An arginine on one of the target's helices puts a positive charge at the edge of a largely hydrophobic stretch of β-sheet. The target is a PAS domain-containing protein from Priestia filamentosa, and the binder is a 72-residue minibinder. All structures and binding changes here come from computation, not experiment.

Target sequence: MLHKGEEIISVNARFLKMLQFEHEKEIVGRNITEFIDKSQRQHIKNRIDQFMKLEDEGSFFIDEVKVKTNQNHQLSVQATSIVIIINGENYIQTITQDVTENHRAKETLQ

Starting binder: SEEEELLKKIFDAVARRVIKWLNDDEPPENFAGRLTREQALDFAEDLIEHNEEHGIVSEALEELKEVVERKR

This is the structural model for those sequences.
């Protein structure tokens, strides 16, 4: 998923399938936090804000967030992000991996 | 178009960084821990799919495909 700030610019079929959308048009232009659990929205906004203030490219971050799909299913997602700067504008490429099963196993052991 | 050129520049830059990650003996650390080679490969595969779905072609993307194939 490519985004600038909280706005989704471009996605691939893997991202659409994970969130149970059929078409890119349903999601491009929307705010990323719409899909994030309310308890984590401010944290994710602050993280994105930090990315948008970075002056150096190549910074990356891995975060785990709870998201809801278009069919209201809750997933645990590992998000890996890299910041790119083009003509003084920051862009974020974020790759998401569904880790719901791993998280449930981890919580049981803890 | 201006929009298409911007997307190509962004994806080219992302691809070059992922190539660097995959070729490094020790991938960079982040706030939550170290990026593993498996995570970098997954990032690369997702990026390749993204570019191909949008018809985006670059030298960095072609190199990325070759690196991913060698590292699997």

The binder's first helix lies across target Leu2, Ile82, Ile84, Ile86 and Tyr91, and the following loop covers target Phe60 to Ile62. Its second helix runs past target Ser10 to Ala13 and meets that arginine, Arg14, with acidic side chains. Each mutant is compared with the reference, the best design so far.

The first mutant has lysine in place of binder His54, which hydrogen-bonds to target Ser10 and Glu24. The swap is predicted to be neutral, and the reference stands. Lysine forms a salt bridge with Glu24 but gives up Ser10, apparently an even trade.

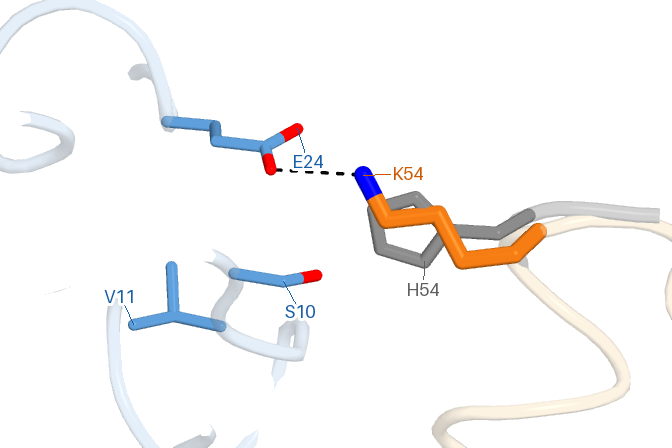
Lysine in place of His54 near target Ser10 and Glu24, with the old side chain gray, the new one orange and target residues blue. Only one of the repeated predictions is pictured each time, with dashes for its possible hydrogen bonds; a bond that most other predictions lack is treated as absent in the text.

Next comes glycine in place of Asn30, a binder loop residue resting on target Phe60. Predicted affinity holds steady, and the swap is set aside. Glycine only grazes target Ser59, so the asparagine side chain seems to contribute little.

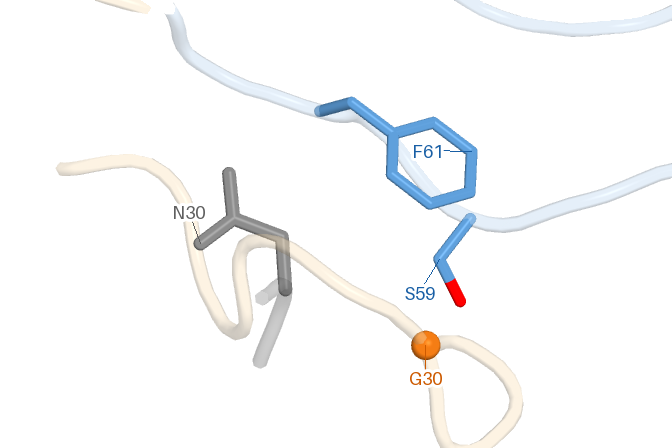
Glycine in place of Asn30 near target Ser59 and Phe61, with the old binder overlaid on the new pose.

One mutant combines threonine in place of Leu7, glutamine in place of Asp46 and tyrosine in place of Leu47. Both leucines are marginal to the interface, whereas Asp46 hydrogen-bonds to target Asn12, pairs with Arg14 and touches Ile95. Predicted affinity falls sharply. Tyr47 reaches target Gln93 and Thr7 makes no lasting contact. Gln46 loses the hydrogen bonds and salt bridge, and binder Asp42 also releases Arg14. Disruption of this polar network is a likely cause, though the swaps are not separated.

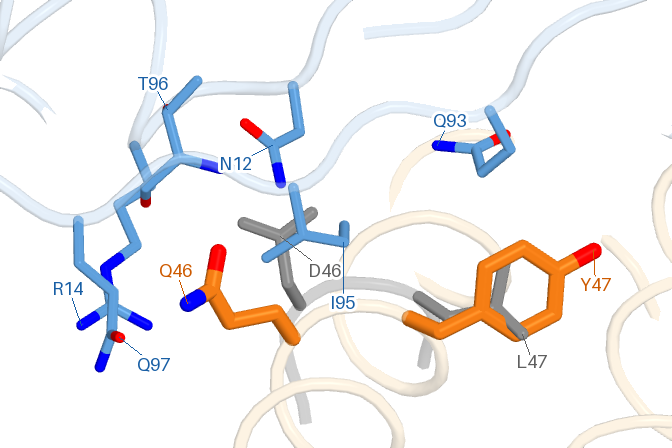
Glutamine in place of Asp46 and tyrosine in place of Leu47, near target Asn12, Arg14, Gln93 and Ile95.

Histidine goes in place of binder Arg17, which lies against target Glu57, Gly58 and Ile82. The change is predicted to be beneficial, and this mutant becomes the reference. His17 keeps those neighbors and adds a hydrogen bond to Glu57, while binder Ile10 gains target Ile84 and binder Phe11 gains target Leu2. The compact ring may let the first helix sit more snugly.

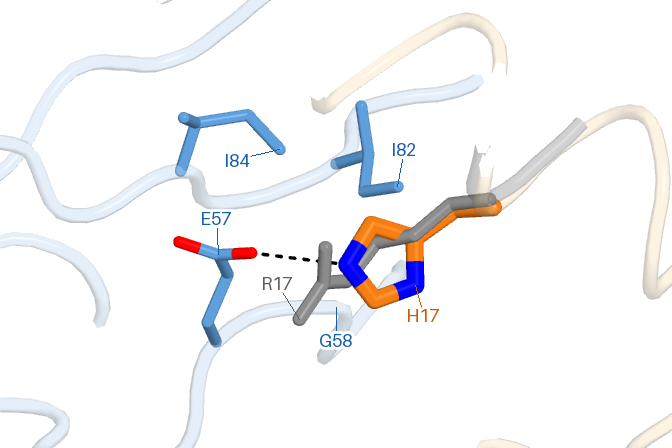
Histidine in place of Arg17, beside target Glu57, Gly58 and Ile82.

Arginine returns in place of His17, together with tryptophan in place of Asn30 and methionine in place of Glu53. Asn30 sits on target Phe60, and Glu53 contacts target Asn12 and hydrogen-bonds to the Ala13 backbone. The predicted effect is negative. Arg17 forms a salt bridge with Glu57, but the first helix's recent gains vanish. Trp30 lies on target Gly58 and Ser59, binder Trp21 leaves Phe60, and Met53 lacks the backbone bond. Any of these losses could outweigh the new charge pair.

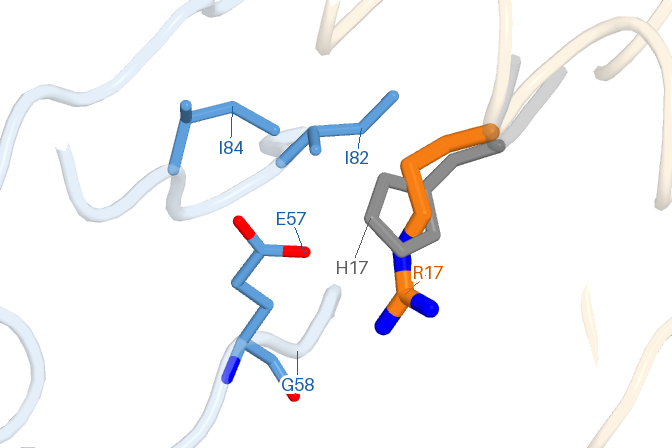
Arginine in place of His17, beside target Glu57, Gly58 and Ile82.

The binder's first helix takes methionine in place of Leu6, serine in place of Ile10 and threonine in place of Phe11. Between them, the old residues cover target Leu2, Ile84, Ile86 and Tyr91. The combination is computed to be unfavorable. Met6 keeps leucine's partners, but Ser10 retains only Leu2 and Thr11 has no stable partner. Small polar side chains probably leave this hydrophobic patch poorly covered.

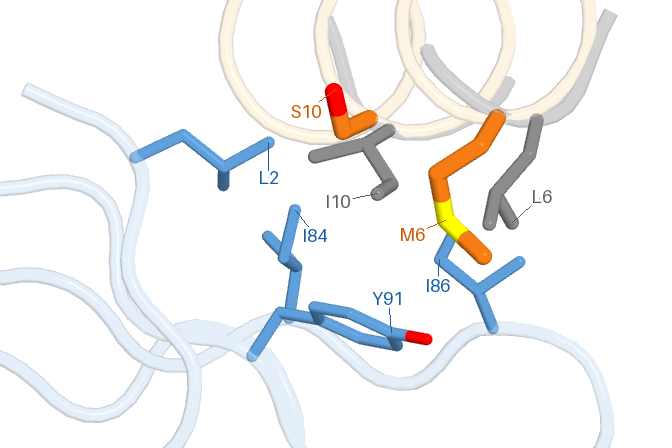
Serine in place of Ile10 and methionine in place of Leu6, near target Leu2, Ile84, Ile86 and Tyr91.

Isoleucine goes in place of binder Leu35, which touches target Phe60 and Ile62. This is predicted to be harmless, with no gain to carry forward. Ile35 loses Ile62 but stays on Phe60, which may be the contact that counts.

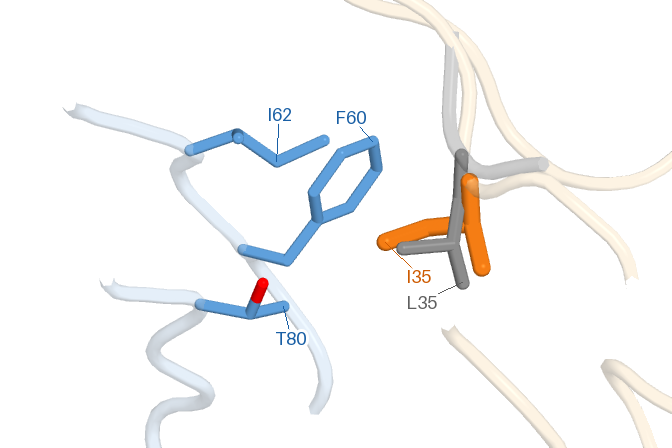
Isoleucine in place of Leu35, near target Phe60 and Ile62.

Another mutant carries isoleucine in place of Leu7, tyrosine in place of Ala32 and lysine in place of His54. Leu7 brushes target Leu2, Ala32 touches target Phe61, and His54 bonds to target Ser10 and Glu24. Predicted affinity rises, and all three swaps enter the reference. Tyr32 spans target Phe51 and Phe61, Lys54 pairs with Glu24, and Ile7 remains peripheral. Binder His50 picks up a hydrogen bond to target Gln93, while binder Phe11 and Phe31 lose Leu2 and Phe61, respectively. Since Lys54 alone was neutral, the added aromatic packing is a plausible explanation, but it is not isolated.

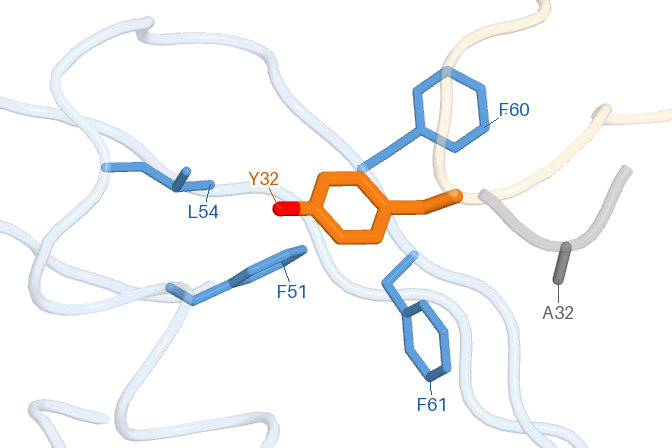
Tyrosine in place of Ala32 near target Phe51 and Phe61, with the old binder overlaid on the new pose.

Now the binder has tyrosine in place of Leu6, valine in place of Ile10 and valine in place of Ala13. Leu6 contacts target Ile86 and Tyr91, Ile10 contacts Leu2, Ile84 and Tyr91, and Ala13 contacts Ile84. The set is predicted to be deleterious. Val10 keeps its partners and Val13 adds target Glu57, but Tyr6 loses Ile86 and the His50 bond to Gln93 disappears. The larger side chains at 6 and 13 may fit the sheet less well.

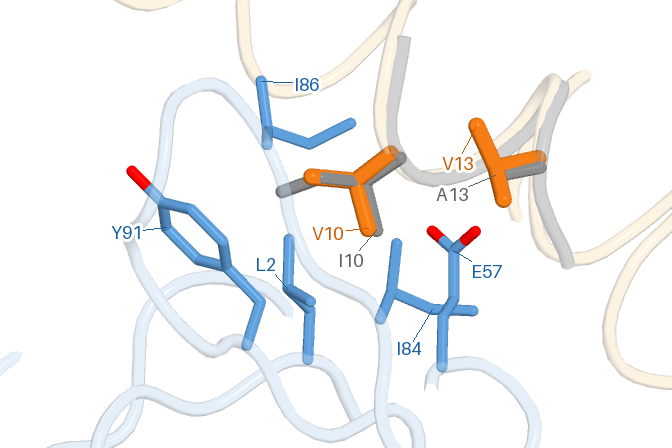
Valine in place of both Ile10 and Ala13, near target Leu2, Glu57, Ile84 and Tyr91.

Threonine goes in place of binder Val14, which sits against target Ile82, Ile84 and Gln93. Predicted affinity is essentially unchanged, so valine stays. Thr14 loses Ile82, and His50 loses its bond to Gln93. Threonine's valine-like shape probably preserves enough of the fit.

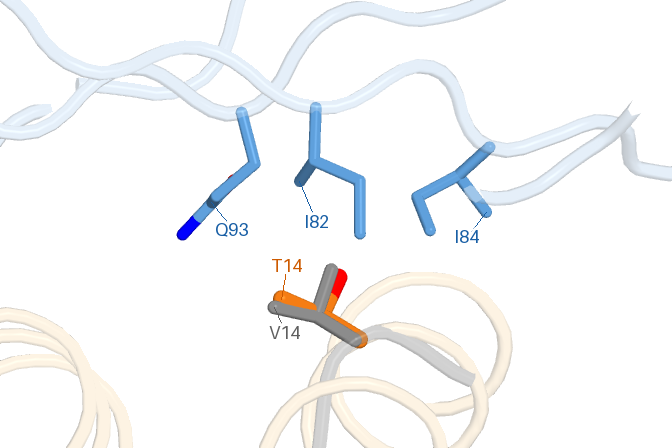
Threonine in place of Val14, near target Ile82, Ile84 and Gln93.

Leucine is tried in place of binder His50, which hydrogen-bonds to target Ser10, Gln93 and the Val11 backbone. The swap is predicted to be harmful. Leu50 still touches Val11 and Asn12 but its side chain cannot form those bonds, and binder Asp46 loses packing against Arg14. This spot appears to need polar groups as well as bulk.

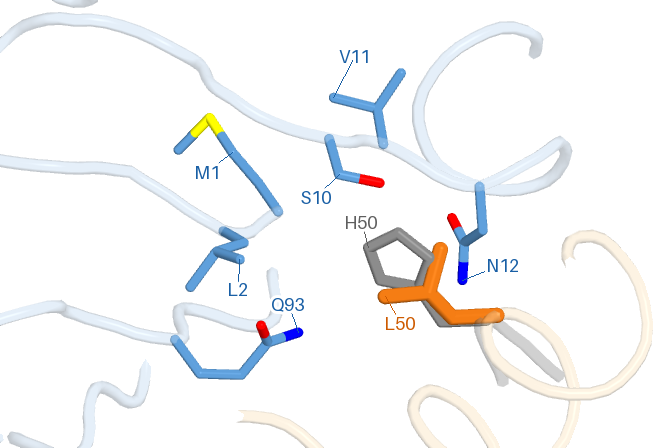
Leucine in place of His50, near target Ser10, Val11, Asn12 and Gln93.

Glutamate goes in place of binder Asp46, the partner of target Asn12, Arg14 and Ile95. Predicted affinity falls. Glu46 keeps the salt bridge and some hydrogen bonding to Asn12, but the backbone bond goes, as do the links from binder Asp42 to Arg14 and His50 to Gln93. With the charge conserved, the extra methylene seems enough to distort the network.

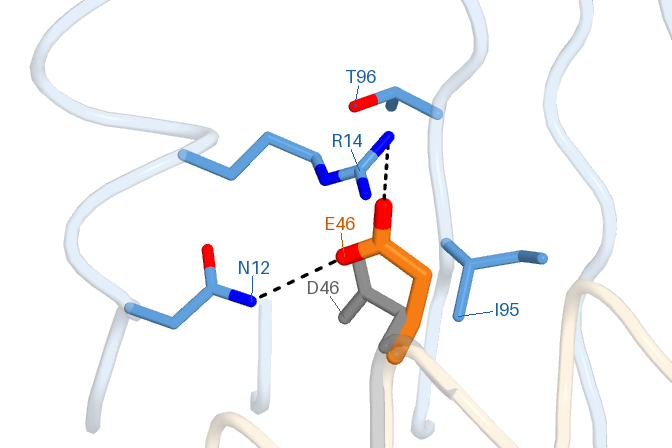
Glutamate in place of Asp46, near target Asn12, Arg14 and Ile95.

A further mutant has isoleucine in place of Phe11, lysine in place of Leu35 and tyrosine in place of Phe43. Phe11 skims target Gln93, Leu35 covers Phe60 and Ile62, and Phe43 lies on Thr80, Ile82, Gln93 and Ile95. The predicted effect is strongly negative. Ile11 remains marginal and Lys35 makes no steady contact. Tyr43 bonds to the Gln93 backbone and trades Ile82 for Phe60, while binder Trp21 also leaves Ile82. Adding a charge and a hydroxyl may upset the hydrophobic center, though no single swap can be blamed.

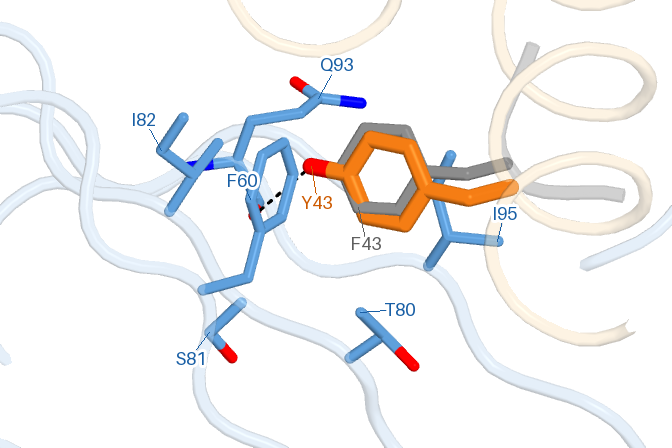
Tyrosine in place of Phe43, near target Phe60, Thr80, Ile82, Gln93 and Ile95.

Threonine alone goes in place of binder Phe11, whose contact with target Gln93 is faint. The change is computed to be unfavorable. Thr11 has no stable target contact, and His50 loses its bonds to Gln93 and the Val11 backbone. Direct contacts explain little here, but the ring may brace the binder around His50.

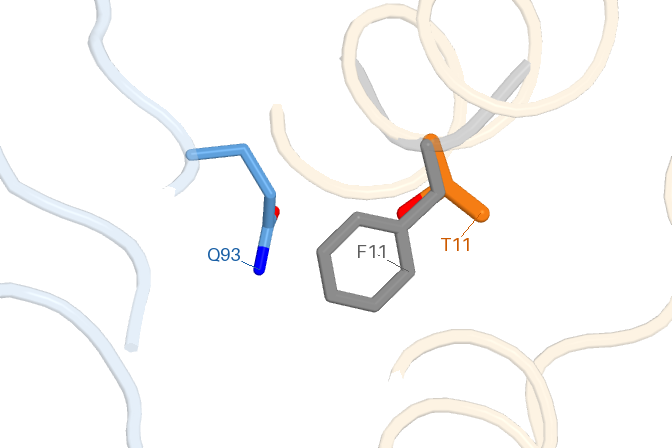
Threonine in place of Phe11, near target Gln93.

Valine alone goes in place of binder Ile10, which touches target Leu2, Ile84 and Tyr91. The swap is predicted to be neutral and is not retained. Val10 keeps all those partners, which suggests that the earlier loss with Tyr6 and Val13 involved one or both of those residues.

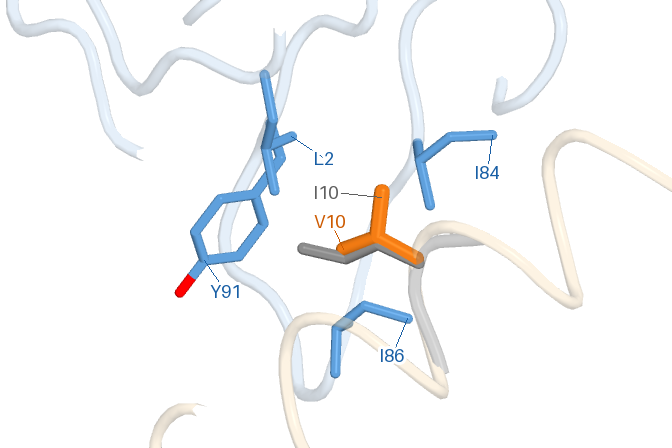
Valine in place of Ile10, near target Leu2, Ile84 and Tyr91.

The binder then takes lysine in place of Ile10, aspartate in place of Ala13 and arginine in place of Glu53. The first two old residues share target Ile84, and Glu53 lies along target Asn12 and Ala13. Predicted affinity falls steeply. No reliable bound arrangement emerges, so new contacts cannot be assigned. Charges facing the hydrophobic sheet are a reasonable suspect, as is a positive charge near Arg14.

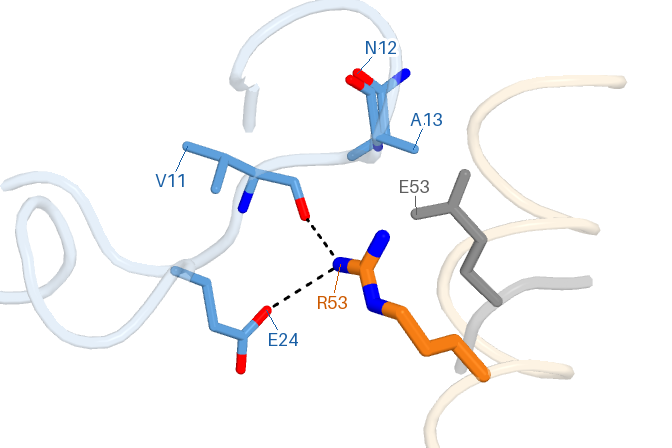
Arginine in place of Glu53, near target Asn12, Ala13 and Glu24.

The best design overall has Ile7, His17, Tyr32 and Lys54. Its interface is modelled with confidence, and its predicted affinity exceeds that of the starting binder.

Final binder: SEEEELIKKIFDAVARHVIKWLNDDEPPENFYGRLTREQALDFAEDLIEHNEEKGIVSEALEELKEVVERKR

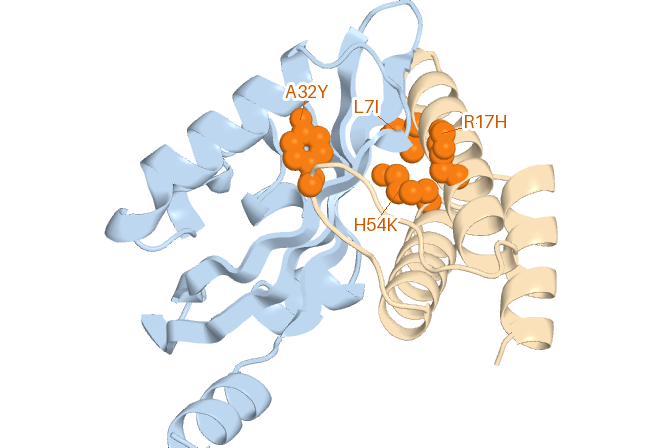
The final complex, with the target pale blue, the binder pale orange and side chains that differ from the start as orange spheres.

Against this target, the predictions favor hydrophobic coverage of the sheet beside a precisely fitted polar edge. Binder Leu6, Ala13, Val14 and isoleucine or valine at 10 cover the patch around target Ile84 and Tyr91, with threonine tolerated at 14. Trp21, Phe43 and leucine or isoleucine at 35 cover the region around target Phe60 and Ile82. Histidine is preferred to arginine at 17, and phenylalanine to threonine at 11. Tyr32 against target Phe51 and Phe61 is promising, though seen only alongside other swaps.

At the polar edge, the predictions favor the short acidic Asp46 for target Asn12 and Arg14, supported by Asp42, and the hydrogen-bonding His50 for target Ser10, Val11 and Gln93. Position 54 accepts histidine or lysine opposite target Glu24. They argue against lengthening Asp46 or making position 50 nonpolar and, on the less direct evidence of combined swaps, against neutralizing Asp46 or placing charges on the hydrophobic face.